# A helical minibinder against a META domain protein from Tateyamaria

The target, a META domain-containing protein from Tateyamaria (possibly a single domain of it): MSAGATDPATQLQGTWTLTKVGDAPVPDGMTATMSVNAGQISFDLGCNTINAVPMFGPTFVRFRDVVSTKMGCPPDVAALEAQLMDALGRIDAMQVGVGDTLSFYDGLNAIQLGAQRAAP

The starting binder, 94 residues long: SEEEFKRLARELIEEILALIDDPEKFFENAGQYYRRAQRLAREYGGIPLGPEVSKEIIDIVDAVPVSYEGSEEERRRAREEARERLEKLLERLQ

Computed backbone of the complex, before any changes:
């Protein structure tokens, strides 16, 4: 769990490229982003916009009030969005690692989201 | 076993209740509450109450507002509601 000098909310600010959602890597050629701005996190996998309200504690992170727009999507995007929605409900921890990598874990220590900070 | 699940679930709920009115200590401990609830759901998934009660514990902890969410009265009411939900869960685990 994060217990460092920089708090998680500050560490997450900005835009991240998702590299893993649930059990699968994000396919090459698909752009999937997570944007953190002022107490809101937005996910864009190329179809719907999915929003969540993060809650940061001393030893945990949770995503609350997860909502999505309801557009019809290509099957592969729809599947990835469903995996994202499921993963968001299970996440309770995060770790910022080497090279601006980001991992979110469920309560059984399985990685549920992986990301890399987006280049400026 | 179901008896062991109920014992562990009651223990977790009682620990949460002990801190529900102390937000600083509650949130210092919420991470371990989430972890224990998810482990209970996994280890006792074969018991009908296992996943159901474990999910409700997680939902209740998620509903406890942080110090700057809403008014002081709204936060107090939400903590009272969380307490009531936890007490009802204890009744189901008798």
């Amino acid at each position: 769990m994060s217990a460092g000098a920089t708090d998680p909310a500050t560490q997450l600010q900005g835009t991240w490229t998702l590299t893993k959602v649930g059990d699968a890597p994000v396919p090459d050629g698909m752009t999937a982003t997570m944007s953190v701005n002022a107490g809101q996190i937005s996910f864009d996998l190329g179809c719907n916009t999915i929003n969540a309200v993060p809650m940061f504690g001393p030893t945990f992170v949770r995503f609350r009030d997860v909502v999505s727009t309801k557009m019809g999507c290509p099957p592969d995007v729809a599947a990835l969005e469903a995996q994202l929605m499921d993963a968001l409900g299970r996440i309770d921890a995060m770790q910022v690692g080497v090279g601006d990598t980001l991992s979110f874990y469920d309560g059984l220590n399985a990685i549920q989201l992986g990301a890399q900070r987006a280049a400026p | 076993s179901e008896e062991e699940f109920k014992r562990l679930a009651r223990e977790l709920i009682e620990e949460i209740l002990a801190l529900i009115d102390d937000p600083e200590k509650f949130f210092e401990n919420a991470g371990q509450y989430y972890r224990r609830a998810q482990r209970l759901a996994r280890e006792y998934g074969g018991i009908p109450l296992g996943p159901e009660v474990s999910k409700e514990i997680i939902d209740i902890v998620d509903a406890v507002p942080v110090s700057y969410e809403g008014s002081e009265e709204e936060r107090r009411r939400a903590r009272e509601e969380a307490r009531e939900r936890l007490e009802k869960l204890l009744e189901r685990l008798q």

The site is built mostly from strands and loops. On the target, Met55 and Phe60 offer a nonpolar surface beside a loop carrying Pro58 and Thr59. Target Arg62, Arg64 and Asp92 add charges on the strands, while Arg90 in a helix and Gly107 and Leu108 in another loop complete the site. The binder meets this surface with its second and third helices.

Every structure and outcome described here is computed, and none rests on a binding measurement. Each round makes one mutation in the working design, meaning the best binder so far, and is judged against that design.

## Helix 2 and the target's loops

Round 1 introduces p.Arg35Lys, which is predicted to diminish binding sharply. In the starting design, binder Arg35 lies on helix 2 against target Gly107; with lysine there, the binder can no longer be placed reliably on the target. Lysine keeps the charge but is shorter and lacks the flat guanidinium group. That difference may matter, although the modest original contact hardly explains so large a loss.

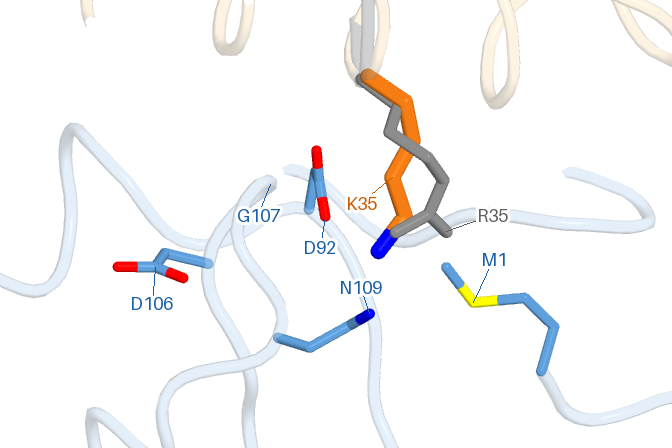
The p.Arg35Lys variant is laid onto the earlier design's pose near target Asp92, Asp106 and Gly107, with the old side chain gray, the new one orange and target residues blue. Throughout, dashed lines are the polar contacts of just the one model drawn; the text follows the consensus of the predictions, so the two can differ.

In round 2, p.Glu28Lys gives a much poorer predicted binder. Binder Glu28, also on helix 2, only grazes target Pro58 and Thr59, yet reversing its charge leaves the complex without a dependable model. The direct contacts do not account for this.

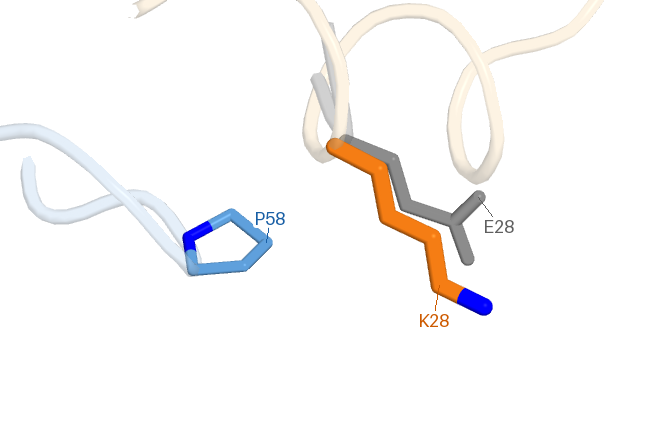
The p.Glu28Lys variant is superposed on the earlier design's pose beside target Pro58.

Round 3 tries p.Gly31Ser, and it is computed to be strongly unfavorable. Binder Gly31 just brushes target Thr59 and Phe60, and the serine variant has no well-defined binding mode. Serine is a small addition, so a plausible inference is that helix 2 passes too close to the target here to admit a side chain.

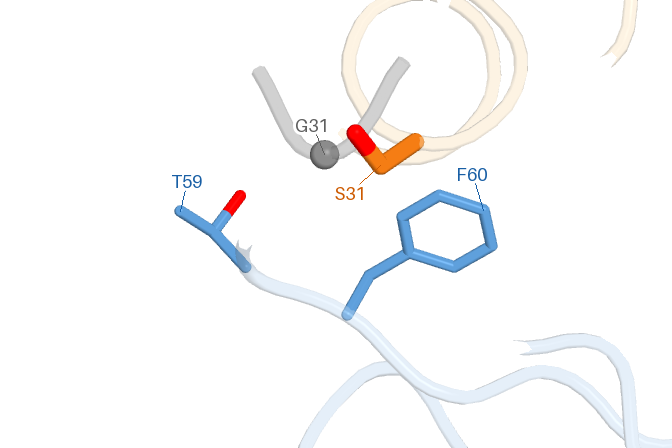
The site of p.Gly31Ser is shown with target Thr59 and Phe60.

The mutation in round 4, p.Gln38Glu, is predicted to be highly deleterious. From helix 2, binder Gln38 hydrogen-bonds to target Asp92 and to the backbone of target Arg90 and Gly107, and it rests against that glycine. With glutamate, no convincing complex emerges. Glutamate has nearly the same shape, but it lacks the amide's hydrogen-bond donor and would bring a negative charge up to target Asp92, either of which could explain the loss. The starting sequence remains the working design.

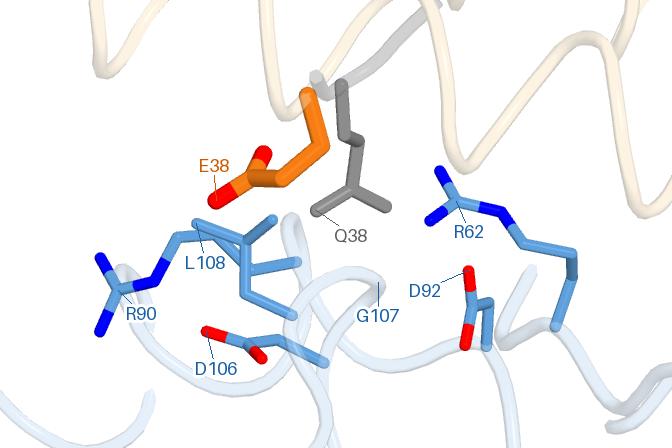
The p.Gln38Glu mutation is seen among target Arg62, Arg90, Asp92, Gly107 and Leu108.

## The Met55 surface and the charged strand residues

Round 5 introduces p.Pro65Val, which is predicted to boost binding. Binder Pro65, in helix 3, has no consistent contact with the target, whereas valine sits against target Met55 and Phe60. A branched hydrocarbon suits that nonpolar surface, and replacing proline also restores a backbone NH, which may help the helix.

Other parts of the interface change too. Binder Arg35 gains a salt bridge to target Asp92 and a hydrogen bond to the backbone of target Thr59, and binder Val66 now touches target Arg64. The benefit may therefore come partly from a better seating of both helices. Val65 is carried forward in the working design.

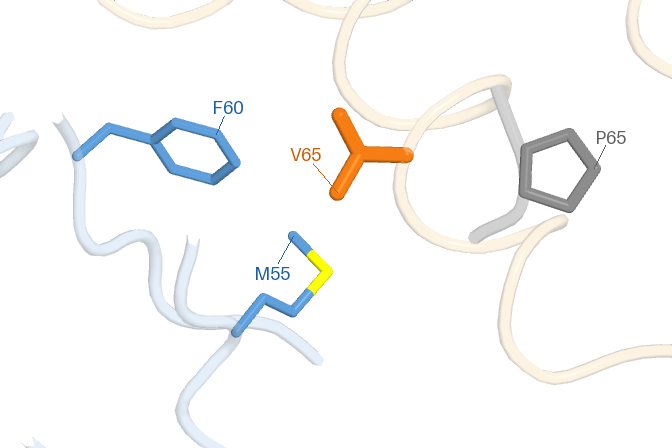
For p.Pro65Val, the old binder is laid onto the new pose next to target Met55 and Phe60.

In round 6, p.Arg35Leu is computed to be very unfavorable. Binder Arg35 now links target Asp92 and the Thr59 backbone while still lying against Gly107. Leucine can supply neither a salt bridge nor a side-chain hydrogen bond, which is probably why the variant finds no reliable position on the target.

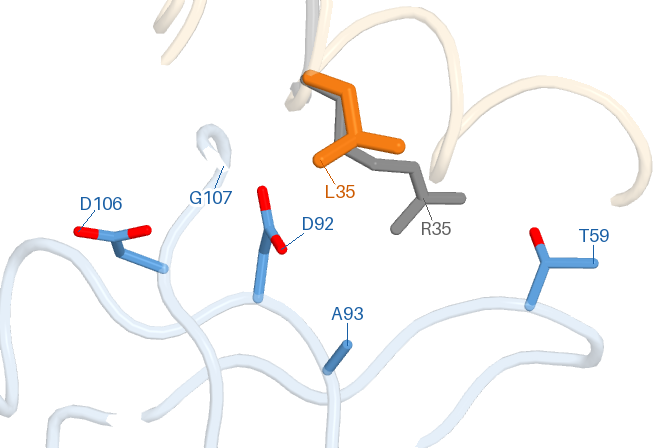
The p.Arg35Leu variant is overlaid on the earlier design's pose with target Thr59, Asp92 and Gly107.

Round 7 makes p.Glu69Lys, and the result is a far poorer predicted binder. Binder Glu69, on helix 3, forms a salt bridge with target Arg64. The lysine ends up close to that same arginine, so an attractive pair becomes a pair of positive charges. Repulsion added to the lost bridge is the natural reading.

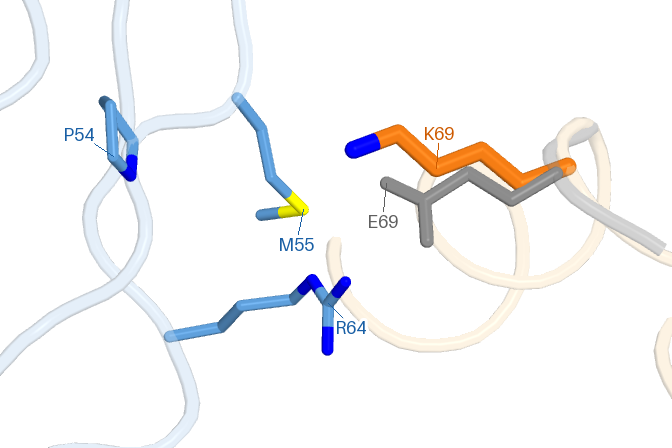
The p.Glu69Lys mutation is shown with target Pro54, Met55 and Arg64.

## Helix 2 across Phe60 and Asp92

With p.Tyr34Arg, round 8 is predicted to diminish binding greatly. The ring of binder Tyr34 lies against target Phe60, Arg62 and Asp92, and once it is replaced the placement of the binder becomes uncertain. Arginine could in principle pair with the aspartate, but losing the aromatic ring and setting a positive charge beside target Arg62 apparently cost more.

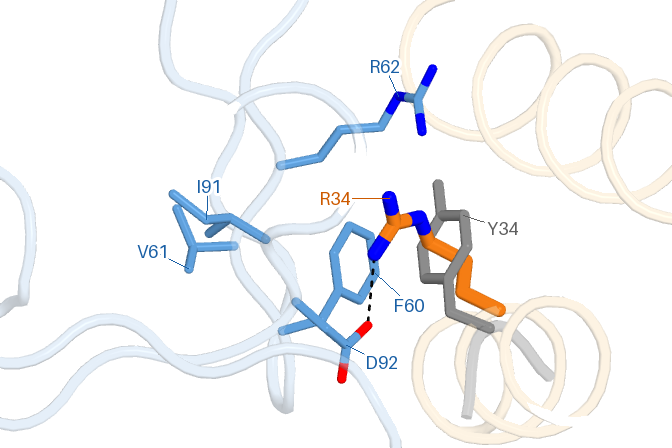
The site of p.Tyr34Arg is drawn with target Phe60, Arg62 and Asp92.

Round 9 tries p.Phe27Met, and it is computed to be favorable. Binder Phe27, on helix 2, contacts target Phe56, Gly57, Pro58 and Phe60; methionine keeps only Pro58 and Phe60. Touching more of the target is evidently no guarantee of a better prediction. Perhaps a flexible nonpolar chain fits beside this loop more easily than a rigid ring, though the contacts alone do not show why. Met27 joins Val65 in the working design.

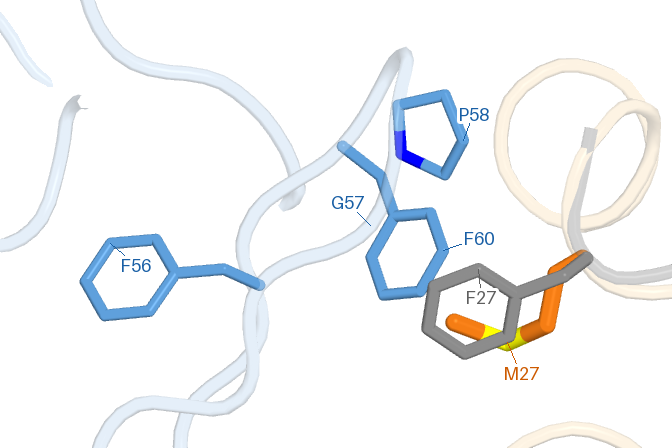
The p.Phe27Met mutation is seen beside target Phe56, Gly57, Pro58 and Phe60.

Round 10 repeats p.Arg35Lys, which this time is predicted to be about neutral. Lysine keeps the salt bridge to target Asp92 and the contact with target Gly107. It loses the hydrogen bond to the target's Thr59 backbone, and binder Gln38 loses its bond to target Asp92.

The same mutation is severely deleterious in the round 1 prediction, so its effect depends on the rest of the binder. With Val65 and Met27 present, the interface may be secure enough to accept either positive side chain. The working design keeps Arg35.

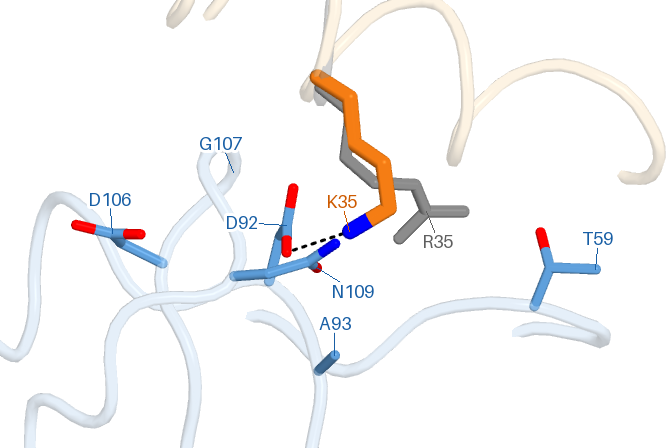
The p.Arg35Lys mutation is shown among target Thr59, Asp92, Ala93 and Gly107.

In round 11, p.Arg35Tyr yields a much poorer predicted binder. Tyrosine still lies against target Gly107, but the arginine's salt bridge to target Asp92 and its bond to the target's Thr59 backbone are both gone. Since lysine in this same background gives up the backbone bond at little cost, the missing charge is the likelier cause, possibly compounded by the bulk of the ring.

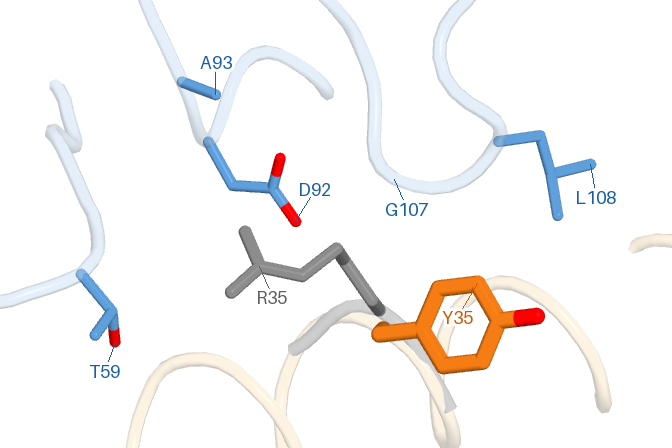
The site of p.Arg35Tyr is drawn with target Thr59, Asp92, Gly107 and Leu108.

## The Pro58 loop and the Phe60 ring

Round 12 introduces p.Met27Gln, which is predicted to be deleterious. Glutamine is close to methionine in length and still touches target Pro58, but it loses target Phe60. The binder instead makes backbone hydrogen bonds to target Thr59 from positions 27, 28 and 31. Meanwhile, binder Arg35 loses its links to target Thr59 and Asp92, and binder Val65 comes away from target Met55. A polar residue here seems to shift the binder into an arrangement whose new bonds do not repay what is lost.

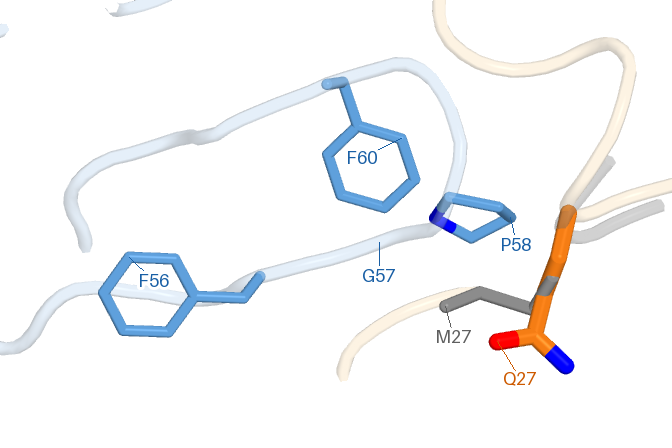
The p.Met27Gln mutation is shown next to target Phe56, Gly57, Pro58 and Phe60.

The mutation in round 13, p.Ala30Phe, is computed to be strongly unfavorable. Binder Ala30 sets its methyl group against target Phe60, and with phenylalanine no trustworthy complex is modelled. Aromatic rings can pack well together when they have room, but this gap between helix 2 and the target probably has none to spare.

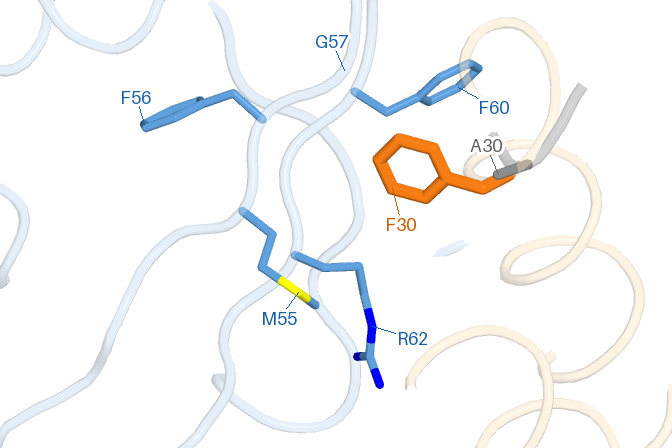
The site of p.Ala30Phe is seen with target Met55, Phe60 and Arg62.

In round 14, p.Met27Glu is predicted to diminish binding. Like glutamine, glutamate keeps target Pro58 and loses target Phe60, while binder residues 27, 28 and 31 form backbone hydrogen bonds to target Thr59. Again binder Arg35 lets go of target Thr59 and Asp92, and binder Val65 of target Met55. Because the neutral amide and the acid behave alike, the loss of nonpolar character is a better explanation than the charge itself.

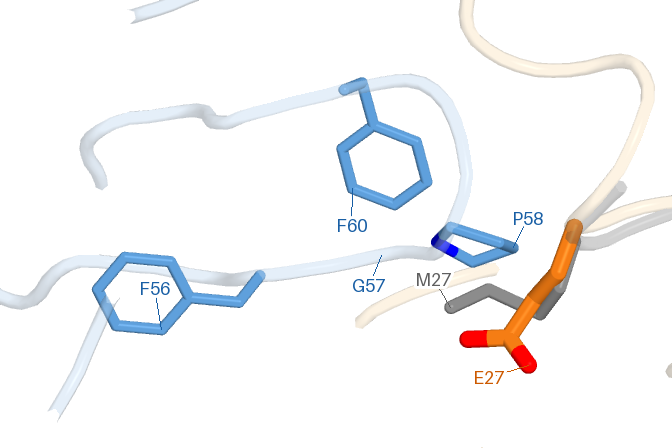
The p.Met27Glu mutation is drawn alongside target Phe56, Gly57, Pro58 and Phe60.

Round 15 makes p.Tyr34Phe, giving a poorer predicted binder. Phenylalanine touches target Phe60, Arg62 and Asp92 just as tyrosine does, although binder Met27 loses its contact with target Pro58. The penalty is smaller than with arginine, which suggests that the ring does much of the work. The hydroxyl may suit the charged surroundings or fine-tune the position of the helix, but no specific hydrogen bond accounts for its value.

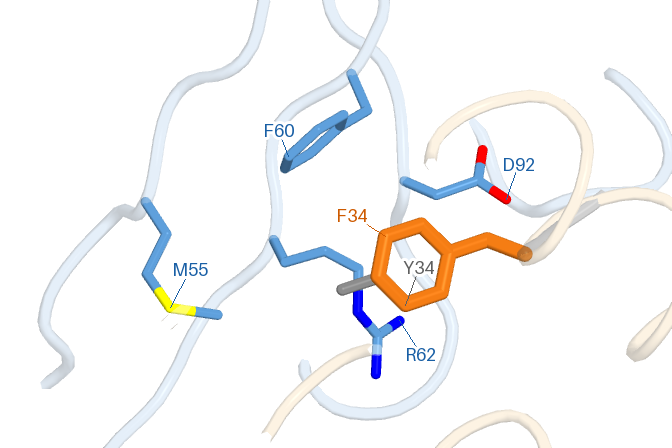
The p.Tyr34Phe mutation is shown with target Met55, Phe60, Arg62 and Asp92.

## Both helices against the strands

Round 16 introduces p.Val66Ala, which is predicted to be beneficial. Binder Val66, on helix 3, leans on target Met55 and Arg64, whereas alanine only skims them, so new contacts cannot explain the gain. Alanine favors a helix more than β-branched valine does, and its smaller size may ease crowding; both are inferences. Ala66 is carried forward with Met27 and Val65.

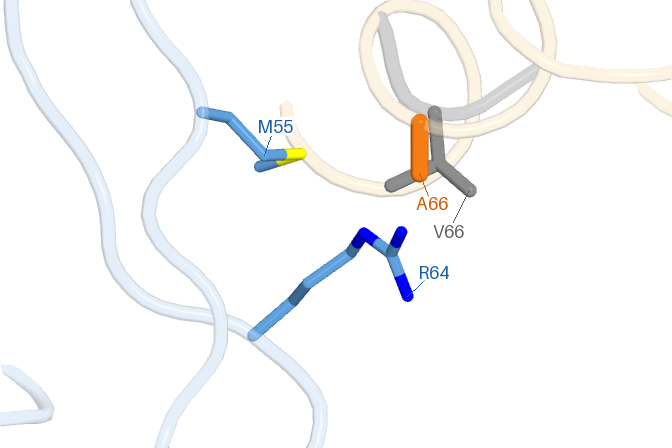
The site of p.Val66Ala is seen beside target Met55 and Arg64.

In round 17, p.Ala30Met is computed to be very unfavorable. Where binder Ala30 fits against target Phe60, methionine leaves the binding mode unresolved. A flexible chain thus fares as badly as the rigid ring of round 13, supporting the idea that size is the limit at this position.

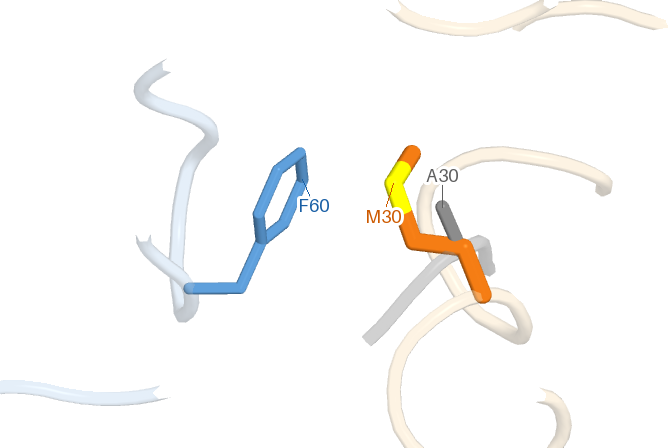
The p.Ala30Met mutation is shown against target Phe60.

Round 18 tries p.Arg35Glu, and it is predicted to be severely deleterious. The arginine's interactions with target Thr59, Asp92 and Gly107 give way to a complex that cannot be modelled with any assurance. Glutamate would face target Asp92 with a like charge. Together with leucine and tyrosine, it points to a need for positive charge at binder position 35, although round 1 shows that charge is not always sufficient.

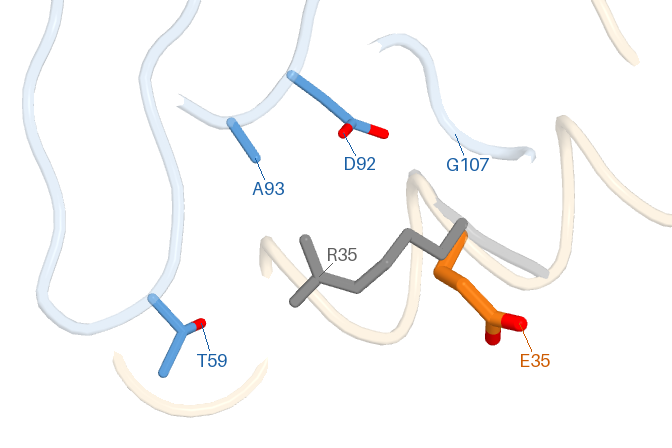
The p.Arg35Glu variant is laid onto the earlier design's pose near target Thr59, Asp92, Ala93 and Gly107.

With p.Asp62Gln, round 19 produces a far poorer predicted binder. Binder Asp62, on helix 3, forms a salt bridge with target Arg62 and touches target Met55; the glutamine variant has no clear docking position. Glutamine can still hydrogen-bond, but it is longer and uncharged, so the lost ion pair is the likely cause. The working design keeps Asp62.

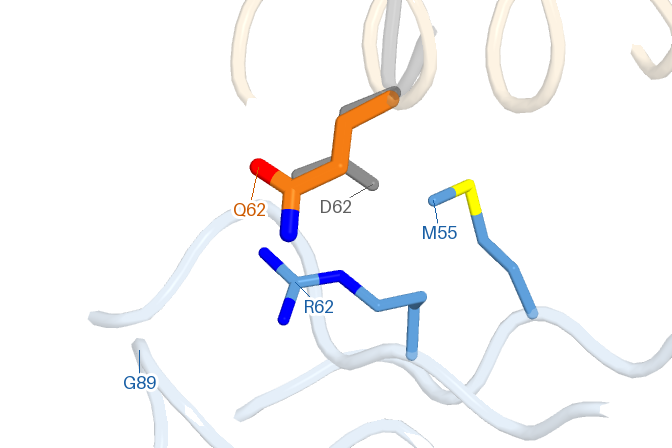
The p.Asp62Gln variant is superposed on the earlier design's pose with target Met55, Arg62 and Gly89.

## The interface as a whole

The best design of the run carries p.Phe27Met/p.Pro65Val/p.Val66Ala. It is a far better predicted binder than the starting design, and its interface is modelled with confidence.

Its sequence is: SEEEFKRLARELIEEILALIDDPEKFMENAGQYYRRAQRLAREYGGIPLGPEVSKEIIDIVDAVVASYEGSEEERRRAREEARERLEKLLERLQ

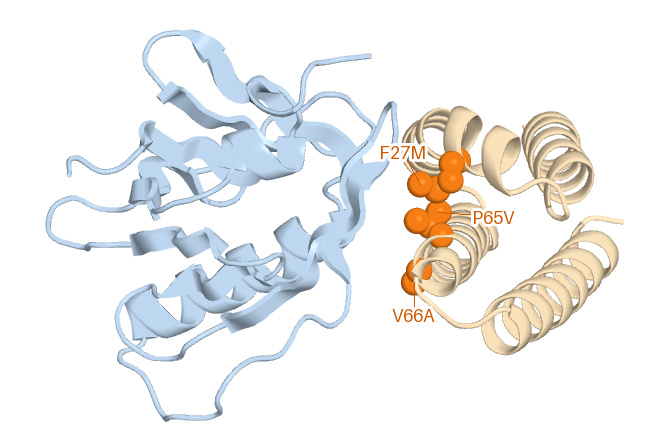
The whole final complex is shown with the target pale blue, the binder pale orange and the side chains that differ from the start as orange spheres.

The predictions favor a binder that covers target Phe60 and Met55 with nonpolar side chains of well-matched size. On the binder, that means methionine at 27, an aromatic ring at 34, preferably tyrosine, and valine at 65. Small residues are favored around them: alanine at 30, glycine at 31 and alanine at 66.

They also favor an opposite charge for the target's charged strand residues, with binder Arg35 facing target Asp92, binder Asp62 facing target Arg62, and binder Glu69 facing target Arg64. Lysine can stand in at 35, but is tolerated here only in the design with Met27 and Val65. Binder Gln38 supplies a neutral amide for the backbone of target Arg90 and Gly107. Binder Arg39 and Arg42 lie against target Leu108, although no round tests them.

The changes to avoid in the binder, by these predictions, are bulk at 30, even a serine at 31, a polar side chain at 27, arginine at 34, an acid at 38, and loss or reversal of the paired charges. Lysine at 28 is also strongly disfavored, for reasons the contacts leave open.